# Shaping a minibinder against cytochrome C553

The target is cytochrome C553 from Xanthomonadales, possibly a single domain of it. The site spans helices and loops, mixing nonpolar side chains and exposed backbone with several charged residues. The binder is a 94-residue helical minibinder. Every structure and binding outcome here is computed, and none is measured.

Target sequence: MVAASLACGAALAHAAGPAKPTRLGLCAACHGETGMAQVPGVPNLAGQKLDYLRDALKQYRDGRRNVPQMRAAIGPMSDADLDELARWFSAQAPSHQGNP

Starting binder: PKLTDEQRDELEAGIIEWFGENLEPDDEDLTPEEREEKIRERAEPFLQGLAEFVELAAQSPYRIPFDRLLDALAAIGFPADLIAILRDAAQGAQ

Each step mutates the running best, initially the starting binder. Target residues are always marked as such; all others belong to the binder.

## Helix 2 and its neighbours

Step 1 makes R42I/G49I/P61L, and for this variant the predicted strength of binding shrinks sharply. The model cannot place it reliably, and it is dropped. R42 had rested against target R61 and hydrogen-bonded to the backbone of target G75 and M77, which an isoleucine side chain cannot do. Bulk at G49 may also crowd target P68, R71 and A72. P61 had only grazed target V39 and P40.

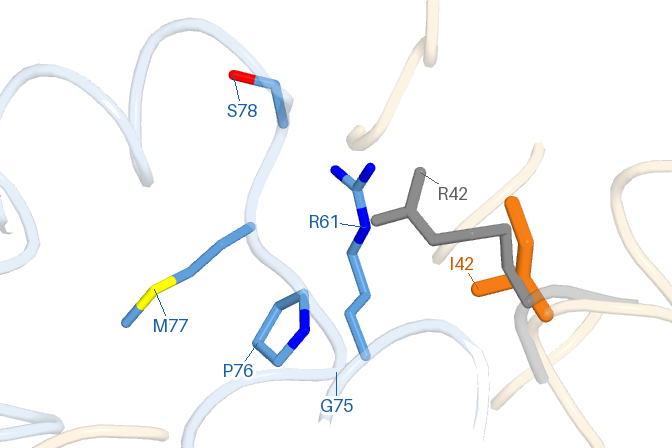
R42I laid onto the earlier pose near target R61, G75 and M77, with the old side chain gray, the new one orange and target residues blue. Here and below, any dashes link polar atoms that lie close in one sampled model; the description keeps to bonds found in a majority of the models.

Step 2 tries W18G/P45A/F46H, and what it produces is essentially unaltered predicted binding. H46 keeps the phenylalanine's packing on target A72, G75 and P76 and adds a hydrogen bond to the target A72 backbone, while the A45 backbone bonds to target R71. However, G18 lets go of target P76, and R42 loses its packing and hydrogen bonds. Gains and losses may cancel; the starting binder stays.

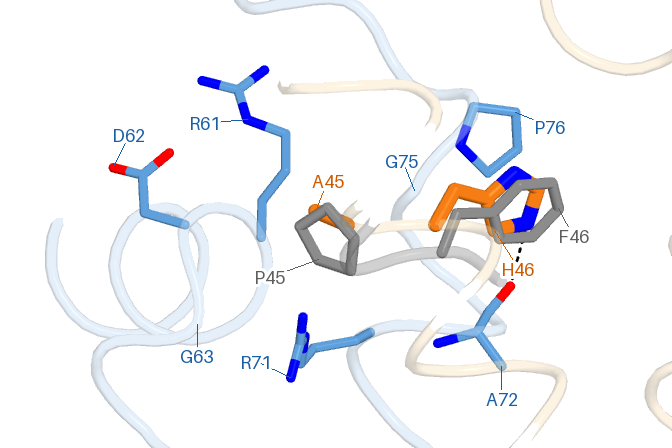
F46H and P45A beside target D62, R71, A72 and P76.

In step 3, P45L/P65M is worth a look, because it improves predicted binding. In helix 3, M65 keeps the contacts with target C30 and V39 and also reaches target V42, a nonpolar patch that plausibly suits a long, flexible side chain. L45 stays against target D62, and replacing prolines may steady both helices. Elsewhere, Y62 takes over from L56 at target Q69. Both mutations carry forward.

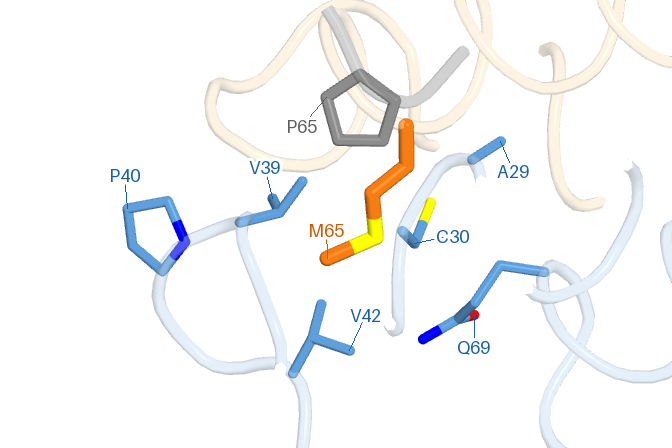
P65M with target C30, V39 and V42.

In step 4, the predicted affinity of R42N/L73E, set against the running best, comes out behind. The short N42 loses the arginine's hold on target R61, G75 and M77. E73 still meets target L26, but a carboxylate against leucine probably sheds water without finding a polar partner. Either could be responsible, and neither is kept.

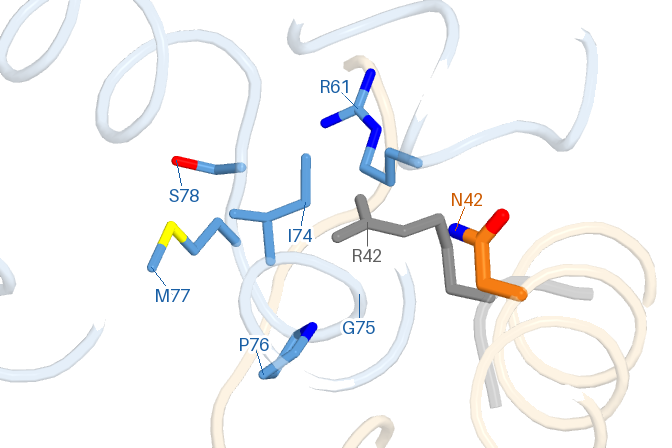
R42N near target R61, G75 and M77.

## Helix 3 and the patch around target L26

In step 5, the E24K/L69F variant is about the same as the running best in modelled binding. F69 keeps target A72 and A73 and extends to target L26, suggesting room for a ring, although L50 slips off target A72. K24 removes a like-charge pairing with target D81 but only brushes target S78. The running best is unchanged.

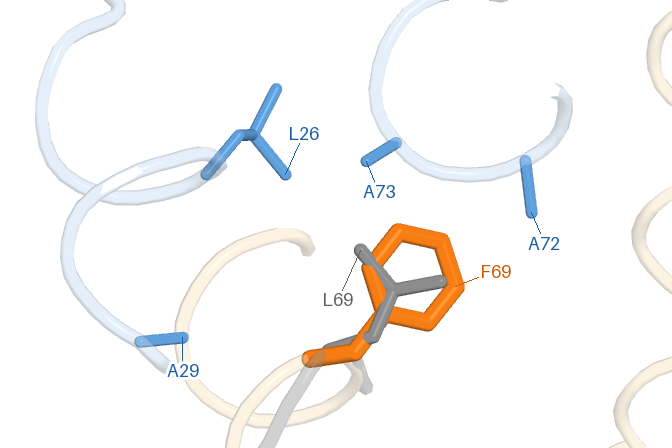
L69F among target L26, A29, A72 and A73.

For step 6, the model says F53S/Y62W/A72I greatly weakens the interface. No dependable pose emerges, and the set is discarded. F53 and Y62 had both leaned on target Q69, and binder A72 had sat against target L26. Serine gives up a broad ring, while the other mutations add bulk that may not fit.

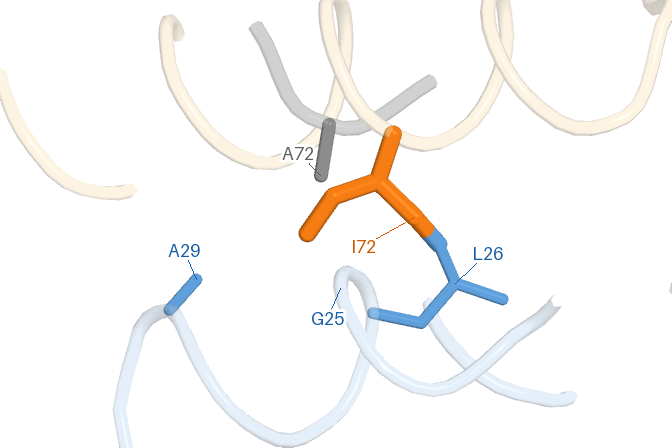
Binder A72I beside target G25, L26 and A29.

Step 7 makes D26S/L50K/L69I, and predicted binding strength falls steeply, again without a trustworthy pose. The mutations remove the salt bridge from D26 to target R61, put a charge where L50 covered target A72, and reshape the side chain lying on target A72 and A73. Lysine seems poorly suited to covering a methyl group, but its share is unknown. None is retained.

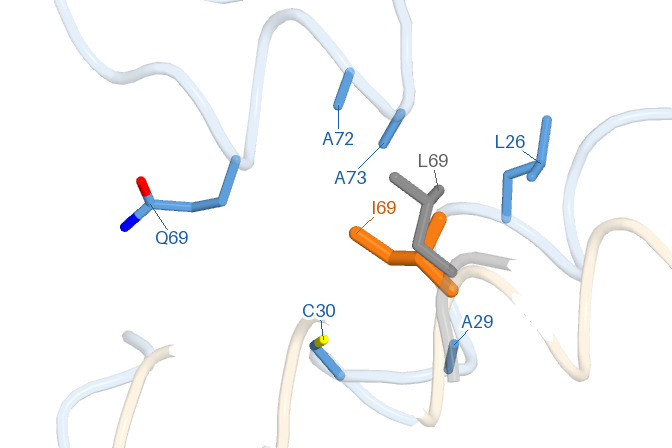
L69I near target L26, A72 and A73.

## Around the target loop from G75 to S78

What K38R/F46Q/L73F produces in step 8 is tighter predicted binding. Q46 still lies against target A72 and P76, and its amide hydrogen-bonds to the target A72 backbone. F73 offers target L26 a larger nonpolar face, while R38 makes no lasting contact. Elsewhere, L23 meets target P76 and the L45 backbone bonds to target R71, though D26 loses its salt bridge. H46 made the same bond as Q46 without a net gain, so that bond may not be the whole explanation. All three mutations carry forward.

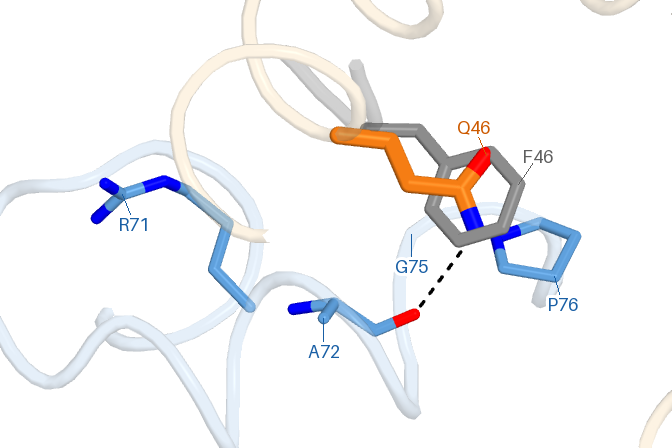
F46Q with target R71, A72, G75 and P76.

In step 9, D26N/F53M deserves a look, because it severely impairs modelled binding. D26 had touched target S78 and bonded to the backbone of target D79 despite their like charges; N26 holds neither. A carboxylate may simply be the better acceptor there. M53 still reaches target Q69, but without a flat ring, and L45 loses its bond to target R71. The pair is dropped.

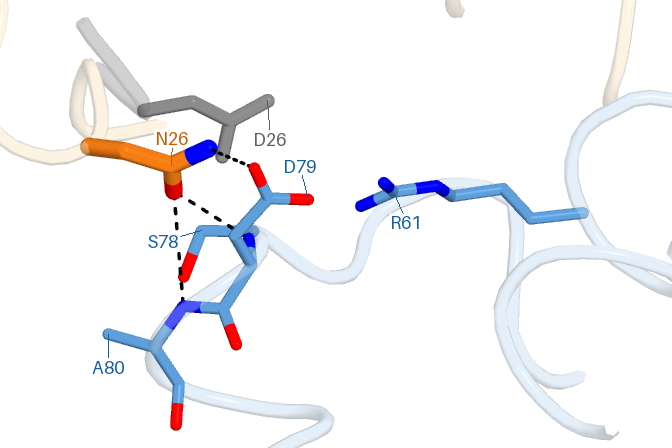
D26N near target R61, S78 and D79.

In step 10, the computed affinity of E24P/L56M/Y62M comes out behind the running best, which stays. P24 gains contact with target S78, but D26 loses its hold on target S78 and D79, perhaps because proline reshapes their shared binder loop. M62 only skims target Q69, where tyrosine had packed, and position 56 remains marginal.

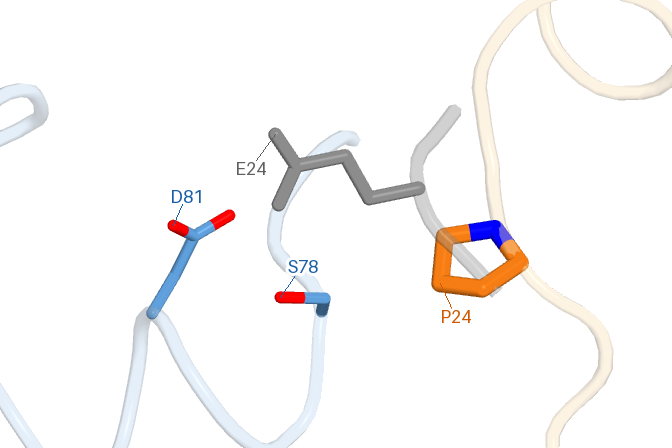
E24P beside target S78 and D81.

In step 11, the F19A/E44R/G92A variant is predicted to be a stronger binder than the running best. A19 still touches target P76, so that contact apparently needs no ring. Positions 44 and 92 have no stable target contact before or after. The contacts do not explain the gain. All three mutations carry forward.

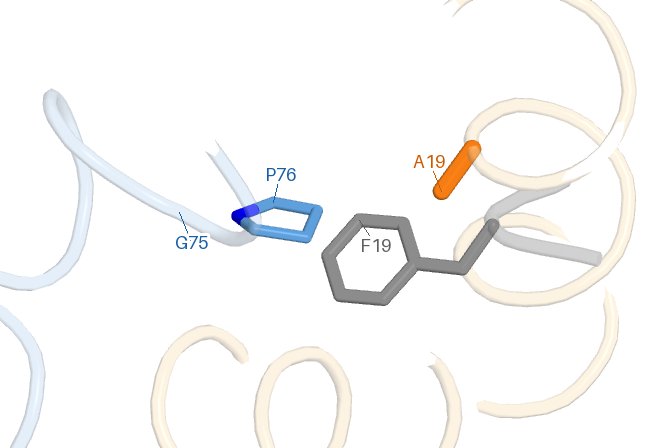
F19A beside target G75 and P76.

For step 12, the model says R42W/F53Q drastically weakens the interface, leaving no reliable pose. R42 had lain along target R61 and P76 and bonded to the target M77 backbone, a reach that rigid tryptophan may not reproduce. Q53 also removes the ring facing target Q69. Neither is kept.

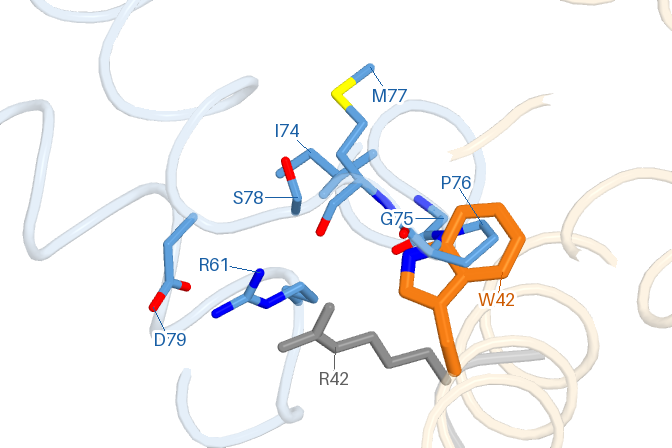
R42W laid onto the earlier pose near target R61, P76 and M77.

## Along the target helix from P68 to A73

Step 13 makes N22E/L45E/A72W, and the expected strength of binding shrinks greatly. E45 forms a salt bridge with target R71, but gives up the leucine's backbone bond there and its packing on target D62. E22 loses a backbone bond to target R23. W72 spreads over target G25 and L26 while F73 loses that leucine, suggesting that the tryptophan displaces its neighbour. Despite its new contacts, the variant is set aside.

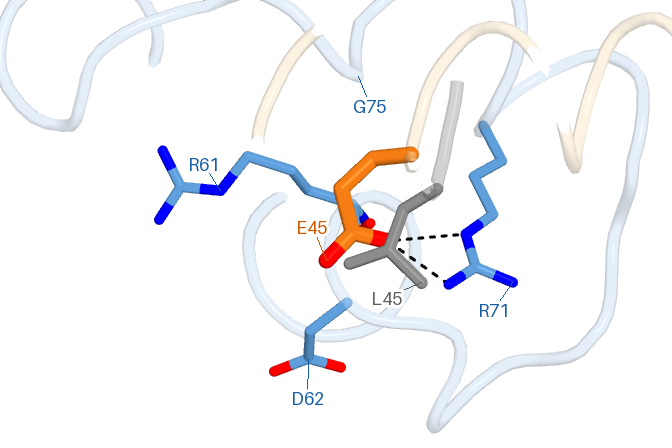
L45E with target R61, D62 and R71.

What N22S/L56Y/L69A produces in step 14 is much weaker predicted binding. A69 no longer reaches target A72 and A73, probably leaving a gap in the nonpolar centre. S22 loses the bond to target R23, and Y56 only grazes target P68, where leucine had rested. The running best stands.

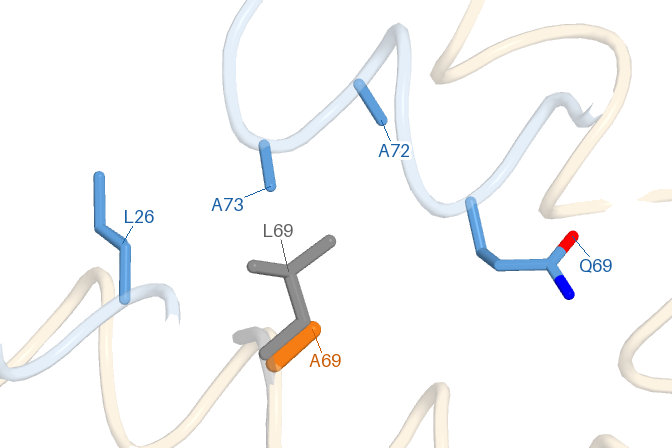
L69A near target L26, A72 and A73.

In step 15, Q46F/G49I/R68A merits a look, because it badly impairs predicted binding. The variant has no credible pose and is dropped. Its side chains cannot make the hydrogen bonds that Q46 and R68 made to the backbone of target A72 and A29, respectively. As in step 1, G49I accompanies a lost pose, hinting at little room beside the target helix, though it is never tested alone.

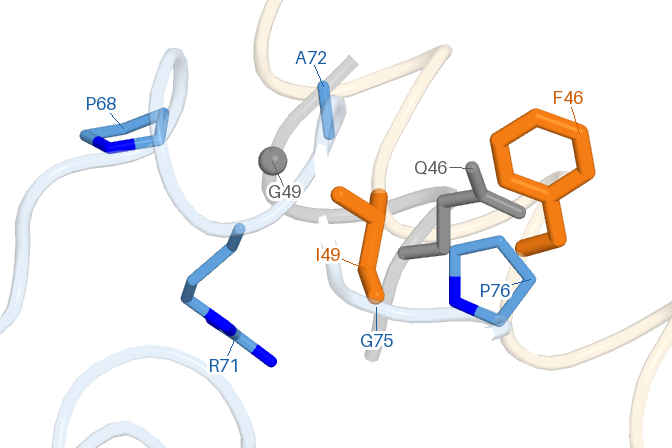
Q46F and G49I along target P68, R71, A72 and P76.

In step 16, the modelled affinity of Q46L/L50N/F53V comes out far behind the running best. L46 touches target P76 but cannot bond to the target A72 backbone, and N50 largely withdraws from that alanine. V53 contacts target P68, Q69 and A72 without rescuing the design. Swapping the polar and nonpolar roles of positions 46 and 50 may be part of the cost. Nothing carries forward.

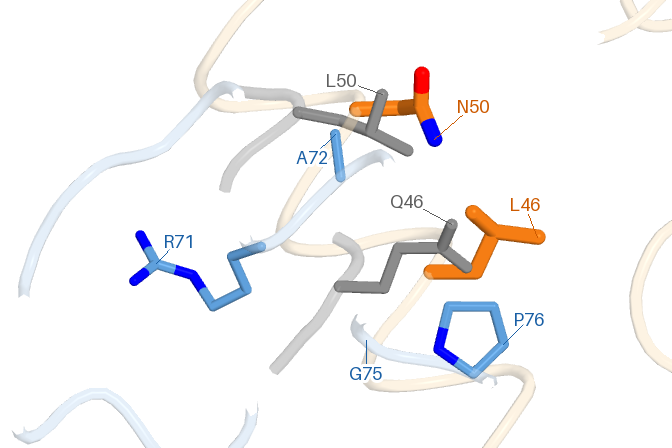
Q46L and L50N beside target A72, G75 and P76.

In step 17, the A19V/Y62N variant is a weaker binder than the running best, by prediction. N62 trades the tyrosine's packing on target Q69 for a hydrogen bond, which may be worth little where water competes. V19, though larger than alanine, hardly meets target P76, and L45 leaves target D62. The pair is discarded.

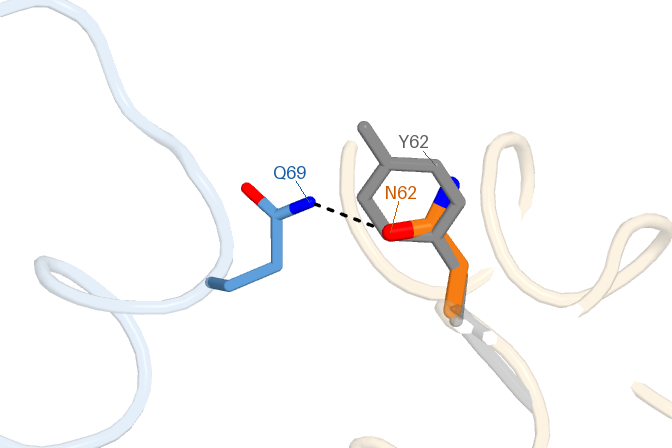
Y62N beside target Q69.

For step 18, the model says L45P/Q46F weakens the interface. Both mutations restore starting residues. P45 loses the packing on target D62 and the backbone bond to target R71. F46 covers target A72, G75 and P76 but lacks the glutamine's hydrogen bond. This supports L45 and Q46 as a pair without separating them, and both stay.

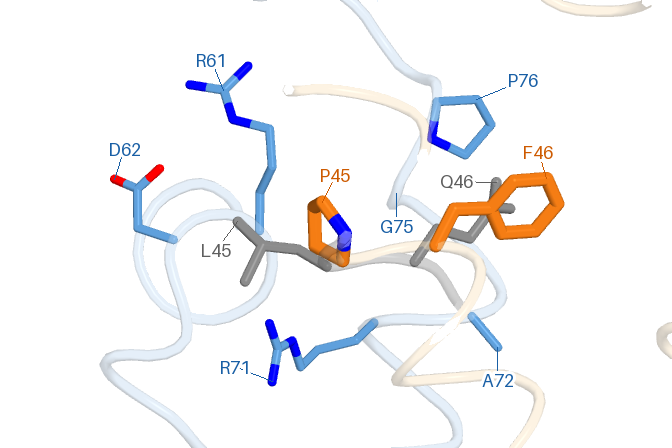
Q46F and L45P with target D62, R71, A72 and P76.

## The whole interface

The overall best is the design from step 11, carrying F19A/K38R/E44R/P45L/F46Q/P65M/L73F/G92A. It is predicted to bind far better than the start, with a confidently modelled interface.

Final binder: PKLTDEQRDELEAGIIEWAGENLEPDDEDLTPEEREERIRERARLQLQGLAEFVELAAQSPYRIMFDRLLDAFAAIGFPADLIAILRDAAQAAQ

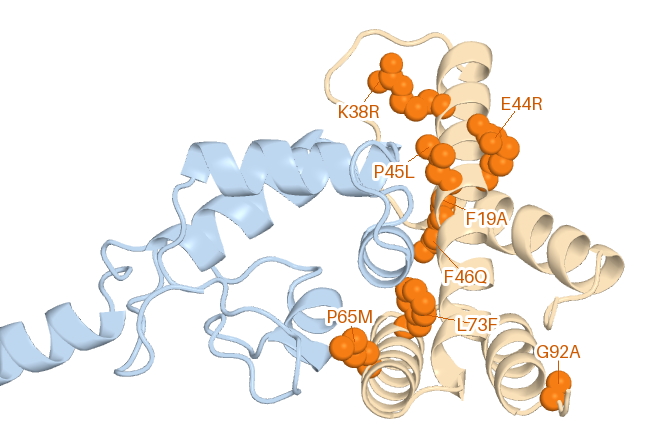
The final complex, with the target pale blue, the binder pale orange and side chains that differ from the start as orange spheres.

Because mutations always come in groups, preferences at single positions are inferences. The predictions favor a nonpolar face on helix 3: methionine at 65 for target C30, V39 and V42, leucine or phenylalanine at 69 for target A72 and A73, and a small residue at 72 beside F73 and I76 for target L26. They also favor F53 and Y62 against target Q69, leucines at 45 and 50, and alanine at 19 beside target P76.

Around that packing, they favor polar side chains that reach the target's backbone: D26 to target D79, R42 to target M77, Q46 to target A72 and R68 to target A29. D26 and R42 appear worth keeping even with like charges nearby.

The predictions disfavor bulk at binder positions 49 and 72, charged or polar replacements at 50 and 73, glutamate at 45, and trimming L69, F53 or Y62. They also argue against giving up existing packing for a new salt bridge or side-chain hydrogen bond.